The target was an HMA domain-containing protein from Gammaproteobacteria.

Target sequence: MPNTCTDVMIHIVEELDDASINAIERELSSVDGVVSACVNEKARHLILVDYDPANIHASDLLHKVEHRGLHAQLVGL

Starting minibinder sequence: MRWRVYVVSEDHVTLARFEVSSIDEAYRRARRLARRYGEDVRIEDRLEEEYFVWFQAVAKNGTILSVYALALN

Here is the predicted structure of the unmutated complex.
């Protein structure tokens, strides 16, 4: 099998409470192709997502965050 | 303290990736890069936290560069 997993950071402009962050982590982690989605505890505006780029595009992850009414950007591509 | 810096275009392209030893250096390098799009670079939407700094460098022609600095402790 190809060893093709990669990562990206999703920057979220808005200040979010713990419940909202947890909900986003759970939603992203549930996406087929995502290995993990975890907030950076020292920089809570950033979520690190490890994913299989053959299965899902980083833009799909970005759109899920944006669909929540949040302003976001992909960092690290 | 060392910082990993990403400069990102509005369409999510990483235009620069570098390390600096102070946030002042991150601002200086970001302004230098944005100046390529026009003089009178403005800094907007600044957020500075202990381990994370984010700001936008906006060039005169309206180009926005998003700058992310992450502490490498």
């Amino acid at each position: 099998m190809p060893n093709t997993c990669t990562d990206v950071m999703i920057h979220i402009v808005e200040e979010l409470d713990d419940a909202s962050i947890n909900a986003i982590e759970r939603e992203l982690s549930s996406v087929d192709g995502v290995v993990s989605a975890c907030v950076n505890e020292k920089a809570r505006h950033l979520i690190l997502v490890d994913y299989d780029p053959a299965n899902i595009h980083a833009s799909d992850l970005l759109h899920k965050v944006e669909h929540r009414g949040l302003h976001a950007q992909l960092v690290g591509l | 303290m060392r910082w990993r810096v990403y400069v990102v275009s509005e369409d999510h392209v990483t235009l620069a990736r570098f390390e600096v030893s102070s946030i002042d250096e991150a601002y200086r390098r970001a302004r230098r890069l944005a100046r390529r799009y026009g003089e009178d670079v403005r800094i907007e939407d600044r957020l500075e936290e202990e381990y994370f700094v984010w700001f936008q460098a906006v060039a005169k022609n309206g180009t926005i560069l998003s700058v992310y600095a992450l502490a490498l402790n």

All structures here were computer models, and every effect on binding was predicted from them rather than measured.

## Variant 1: Trp54Gly

In the starting design, which served as the first reference, the binder's Trp54 lay on the fourth strand, against His11 and Val13 of the target. The Trp54Gly variant's predicted grip was far looser than before, and the reference stayed as it was.

The variant could not be placed reliably on the target. Glycine removes a broad ring surface and also favors strands poorly, so both the contact and the sheet supporting it may have suffered.

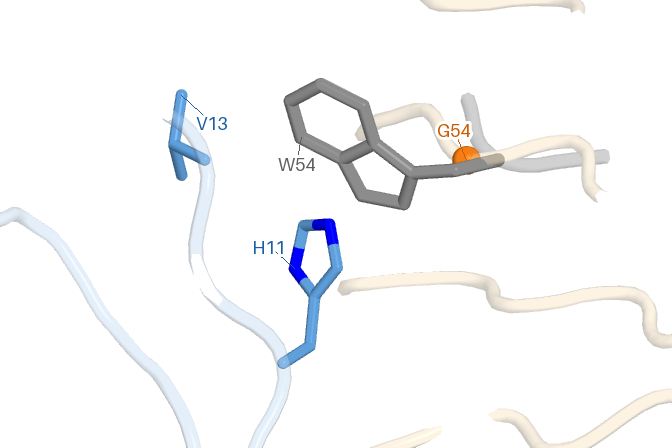
Trp54Gly, with the old side chain in gray, the new residue in orange and the target's His11 and Val13 in blue. The close-ups each come from a single predicted structure, whose polar contacts are dashed; the text counts only contacts that most of the models share.

## Variant 2: Leu47Val + Tyr68His

The binder's Leu47, on the third strand, touched target His45. Its Tyr68, on the fifth, hydrogen-bonded to target His11 and Gln73 and lay against both of them and Val75. This variant was predicted to bind less strongly than the reference and was dropped.

Val47 made no lasting contact. His68 still touched His11 and Val75 and bonded to Gln73, but the hydrogen bond to His11 was gone. Both new side chains were shorter, and either loss of reach could have been responsible.

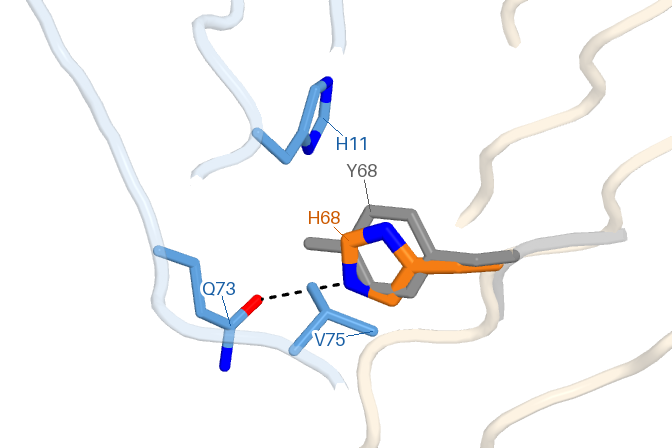
Tyr68His beside target His11, Gln73 and Val75.

## Variant 3: Leu70Lys

Leu70, on the binder's fifth strand, rested against the target's hydrophobic Met9 and Leu46. The prediction flagged Leu70Lys as probably making little difference to affinity, and it was not kept.

Lys70 touched the same residues, presumably because lysine's hydrocarbon stem can stand in for leucine. Elsewhere, gains and losses may have offset each other: for example, binder His12 gained a hydrogen bond to target Gln73 while binder Ser9 lost one.

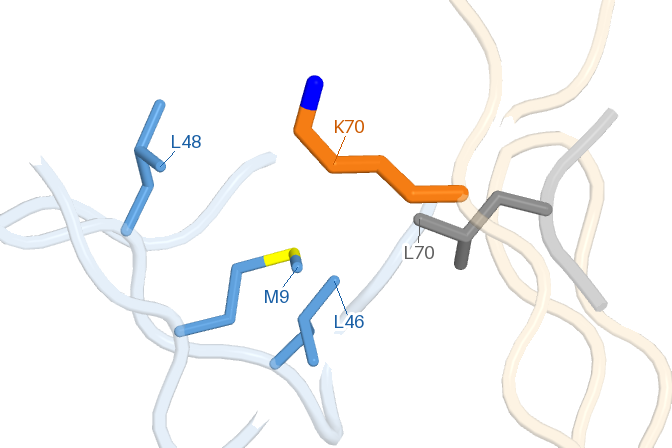
Leu70Lys beside target Met9, Leu46 and Leu48.

## Variant 4: His12Asn

From a binder loop, His12 touched target Leu62, Gln73 and Leu74 and hydrogen-bonded to the Leu74 backbone. The His12Asn variant's modelled grip was tighter than before, and it became the reference.

Asn12 gave up Leu62 but kept the other contacts, including the hydrogen bond, and binder Thr14 now lay against target Gly76. A compact amide can bond to a backbone with less bulk than a ring, which may have let the loop settle closer.

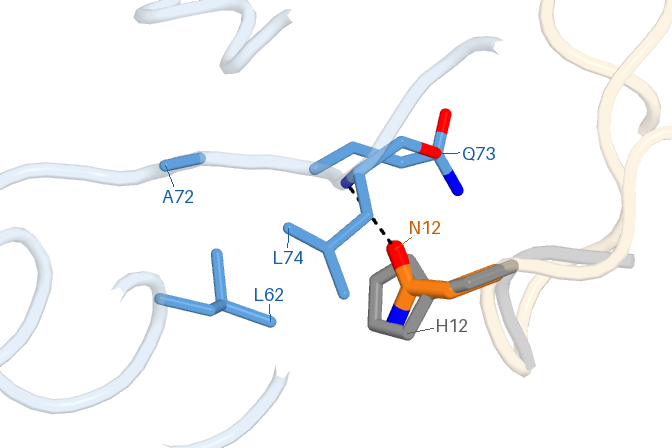
His12Asn beside target Leu62, Ala72, Gln73 and Leu74.

## Variant 5: Asn12Lys + Tyr51Phe

The binder's Asn12 touched target Gln73 and bonded to the Leu74 backbone, while Tyr51, in another binder loop, leaned on target Lys42. Computed binding was much weaker than for the reference, so neither change was carried forward.

No dependable binding arrangement emerged. A long, charged lysine may have fitted poorly where the small amide had sat, but the removal of the hydroxyl from Tyr51 could not be ruled out as a cause.

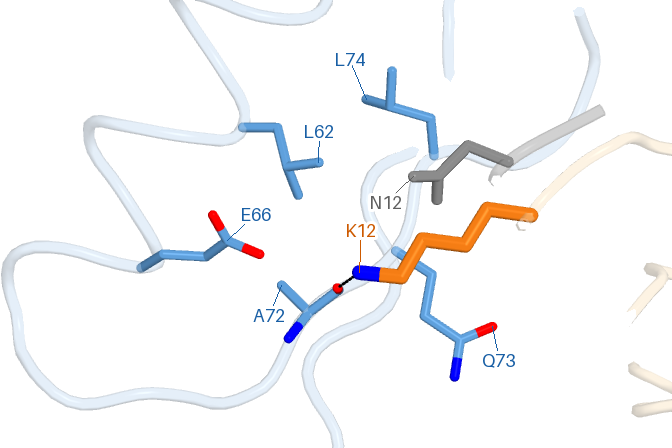
Asn12Lys beside target Leu62, Glu66, Gln73 and Leu74.

## Variant 6: Thr14Ile + Tyr68Asn

The binder's loop residue Thr14 hydrogen-bonded to the backbone of target Gly76 and Leu77, and its Tyr68 engaged target His11, Gln73 and Val75. The pair was flagged for a large predicted loss of affinity and set aside.

The model left the binder's position uncertain. Isoleucine lacks threonine's hydrogen-bonding hydroxyl, and asparagine lacks tyrosine's reach, but their effects could not be separated.

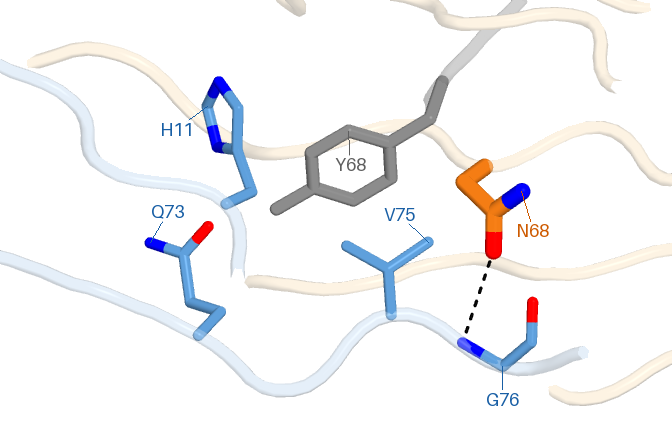
Tyr68Asn beside target His11, Gln73, Val75 and Gly76.

## Variant 7: Phe52Tyr

Phe52, on the binder's fourth strand, nestled among target His11, Ala43 and Leu46. The Phe52Tyr variant's predicted hold was looser than before, so phenylalanine stayed.

Tyr52 hydrogen-bonded to His11 and touched Ala43, His45 and Leu46. A hydroxyl must shed water to enter a partly hydrophobic site, and the new bond may not have repaid that cost.

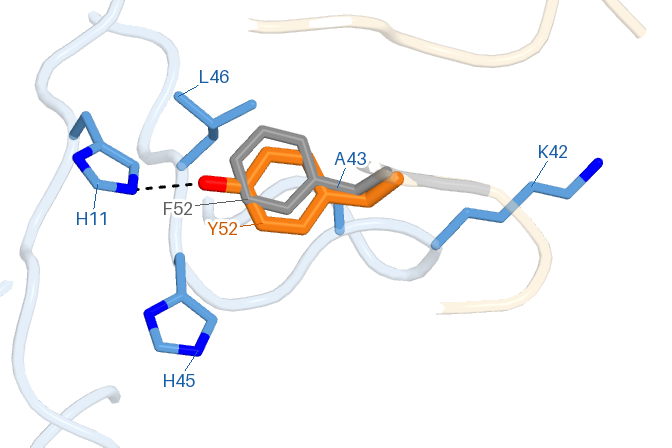
Phe52Tyr beside target His11, Ala43, His45 and Leu46.

## Variant 8: Glu49Asn + Tyr68Arg

Glu49, on the binder's third strand, sat close to the like-charged target Glu15, while binder Tyr68 contacted target His11, Gln73 and Val75. This variant was expected to bind far less strongly than the reference and was discarded.

It had no trustworthy modelled position. Removing an apparent repulsion was therefore no guarantee of a gain. The long, positive arginine may have suited the His11 region poorly, or Glu49 may have mattered more than its contacts suggested.

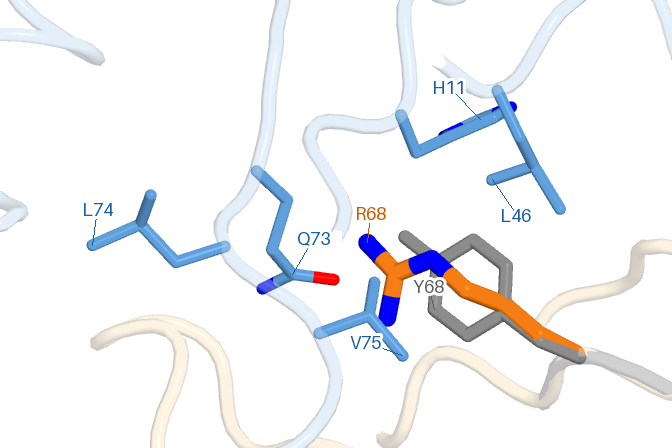
Tyr68Arg, with the variant laid onto the earlier design's pose, beside target His11, Gln73 and Val75.

## Variant 9: Asn61Asp

Asn61 lay in a binder loop and had no consistent contact with the target. Asn61Asp was flagged as likely neutral for predicted affinity and was not adopted.

Asp61 also stayed clear of the target, which probably explained why the added charge mattered so little.

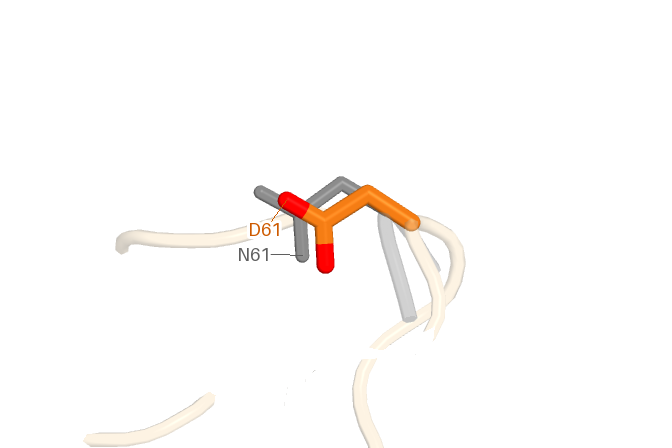
Asn61Asp, with no target residue close enough to be drawn.

## Variant 10: Leu70Ile

The binder's Leu70 still sat against target Met9 and Leu46. The Leu70Ile variant's computed grip was about as tight as before, and the reference did not change.

Ile70 kept the same partners. Together with the lysine result, this suggested that the patch accepted hydrocarbon surface in several shapes.

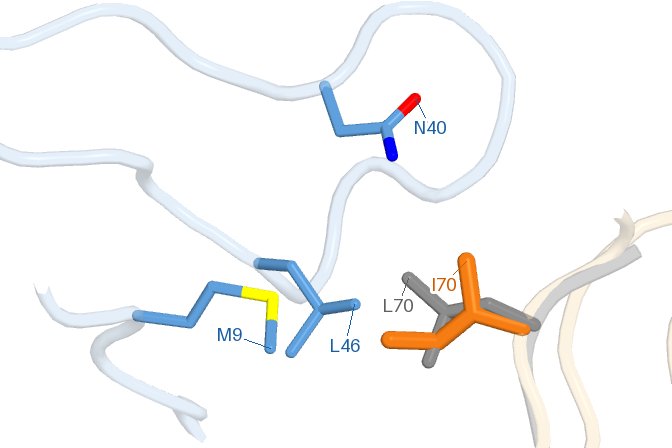
Leu70Ile beside target Met9, Asn40 and Leu46.

## Variant 11: Gln56Arg + Leu70Ile

Gln56, on the binder's fourth strand, made no regular contact with the target, whereas Leu70 touched target Met9 and Leu46. The variant was predicted to bind more strongly than the reference and replaced it, carrying both changes forward.

Ile70 kept those contacts, and Arg56 made none that persisted. Since Leu70Ile alone had been neutral, the gain probably came from Arg56, by itself or with Ile70. The contacts did not explain it.

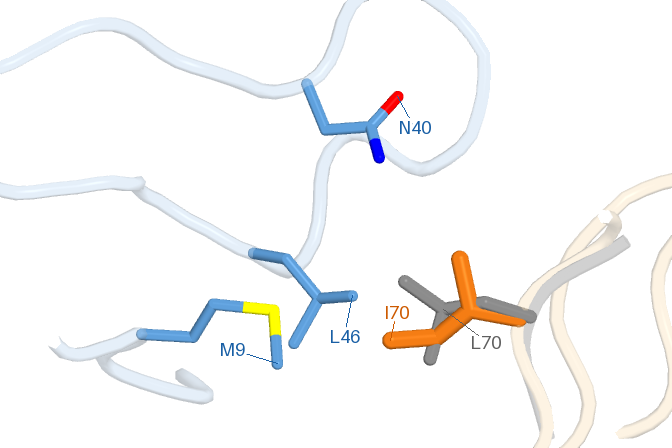
Leu70Ile, one of this variant's changes, beside target Met9, Asn40 and Leu46.

## Variant 12: Glu49Val

The binder's Glu49 remained near the negative charge of target Glu15. The prediction flagged Glu49Val for a large loss of affinity, and glutamate was retained.

Val49 had no stable contact. Binder Tyr68 gained contact with target Gln73, but binder Val8 lost target Val75, and binder Thr14 lost its contact and hydrogen bond with target Gly76. These distant effects suggested that the binder had shifted, although the reason was unclear.

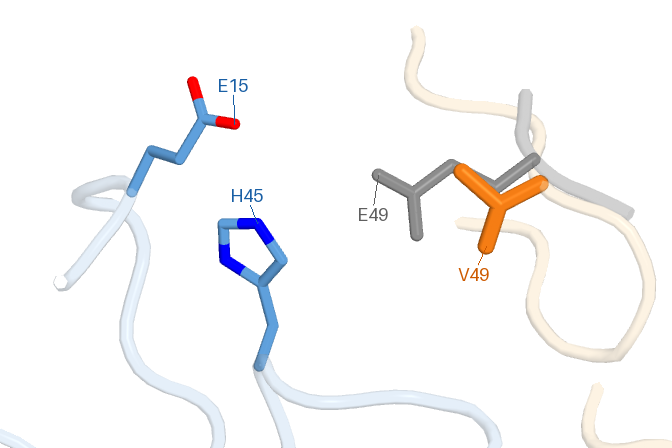
Glu49Val beside target Glu15 and His45.

## Variant 13: Glu48Arg

Glu48, on the binder's third strand, did not consistently touch the target. The Glu48Arg variant's predicted grip was tighter than before, making it the new reference.

Arg48 made no lasting contact either, and binder Ser66 lost its hydrogen bond to target Gln73, so the contacts offered no explanation. The charge reversal may have helped through longer-range attraction to the somewhat acidic target, or through the binder's own fold.

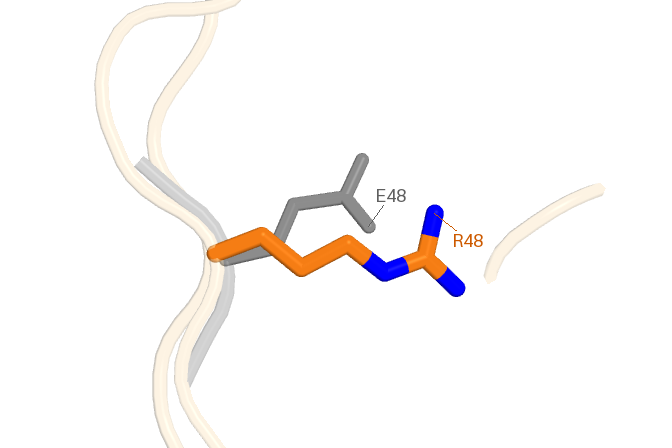
Glu48Arg, with no target residue close enough to be drawn.

## Variant 14: Tyr68Asp

The binder's Tyr68 hydrogen-bonded to target His11 and Gln73 and lay against His11 and Val75. The variant was computed to bind about as strongly as the reference, which stayed in place.

Asp68 touched and bonded to His11 alone, while binder Ser66 regained its bond to Gln73. The ring was thus dispensable here, perhaps because a carboxylate pairs well with histidine. The earlier replacements at this position had each come with another change, so their losses did not show that tyrosine was essential.

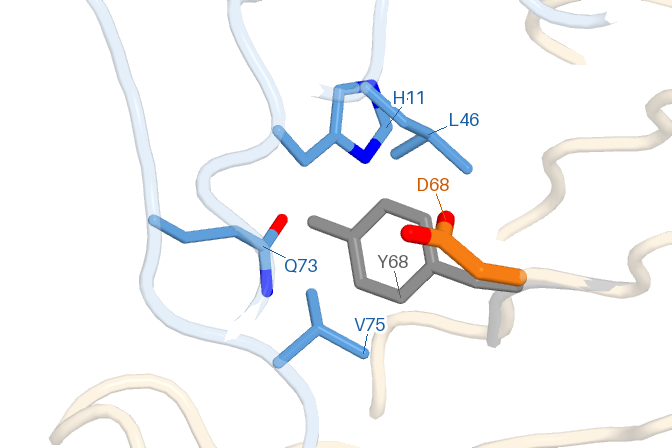
Tyr68Asp beside target His11, Leu46, Gln73 and Val75.

## Variant 15: Arg17Asn

Arg17, on the binder's second strand, hydrogen-bonded to the backbone of target Gly76. Arg17Asn was flagged as having little predicted effect on affinity and was not taken up.

The shorter Asn17 no longer reached the target. The lost bond apparently contributed little, perhaps because water could replace it.

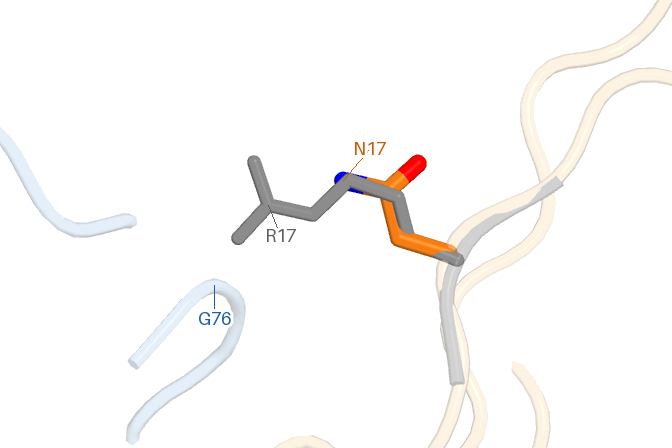
Arg17Asn beside target Gly76.

## Variant 16: Leu47Val + Glu49Lys

The binder's Leu47 touched target His45, and its Glu49 lay near target Glu15. This variant's modelled grip was looser than before, and both changes were dropped.

Lys49 formed a salt bridge with Glu15, while Val47 again lost His45. Leu47Val had now appeared twice in variants predicted to be weaker, but so had every replacement of Glu49 tried, so either change could have been at fault. The salt bridge did not make up the difference.

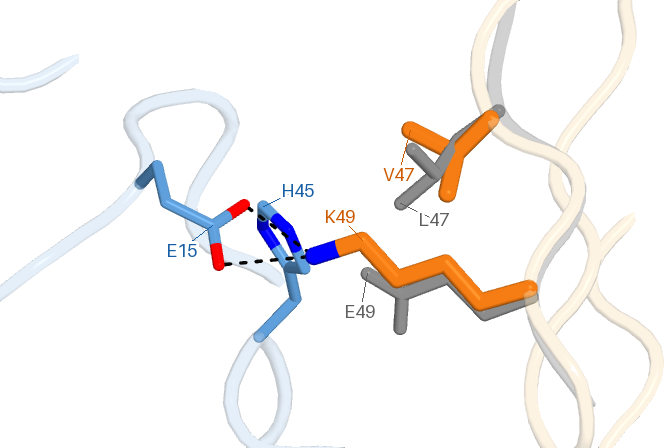
Leu47Val + Glu49Lys beside target Glu15 and His45.

## What the predictions favored

The best design was variant 13, which carried His12Asn + Glu48Arg + Gln56Arg + Leu70Ile. It was predicted to bind far better than the starting design, and its interface was modelled with confidence.

Final sequence: MRWRVYVVSEDNVTLARFEVSSIDEAYRRARRLARRYGEDVRIEDRLREEYFVWFRAVAKNGTILSVYAIALN

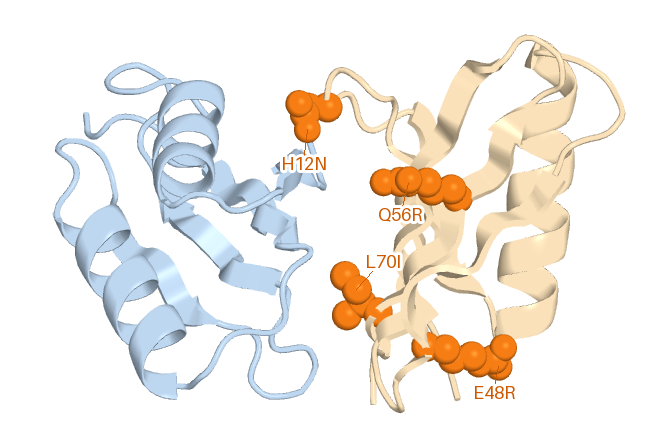
The final complex, with the target in pale blue, the binder in pale orange and the side chains that differ from the start as orange spheres.

Around target His11, Val13, Ala43 and Leu46, the predictions favored aromatic surface from the binder: tryptophan at 54 and phenylalanine, without an added hydroxyl, at 52. Along target Leu74 to Leu77, they favored small polar residues able to bond to the backbone. Asn12 had direct support, whereas Thr14 was only changed as part of a pair.

Other binder positions were more forgiving. Position 68 accepted tyrosine or aspartate, both hydrogen-bonding to target His11. Position 70 accepted leucine, isoleucine or lysine against target Met9 and Leu46, and Arg17 could be spared. Arginines at 48 and 56 accompanied predicted gains without steady contact with the target.

The predictions argued against stripping away Trp54 or replacing Glu49, despite its like-charged neighbor, and more tentatively against shortening Leu47 or putting lysine at 12. An extra hydrogen bond or salt bridge was not enough to make a variant favored.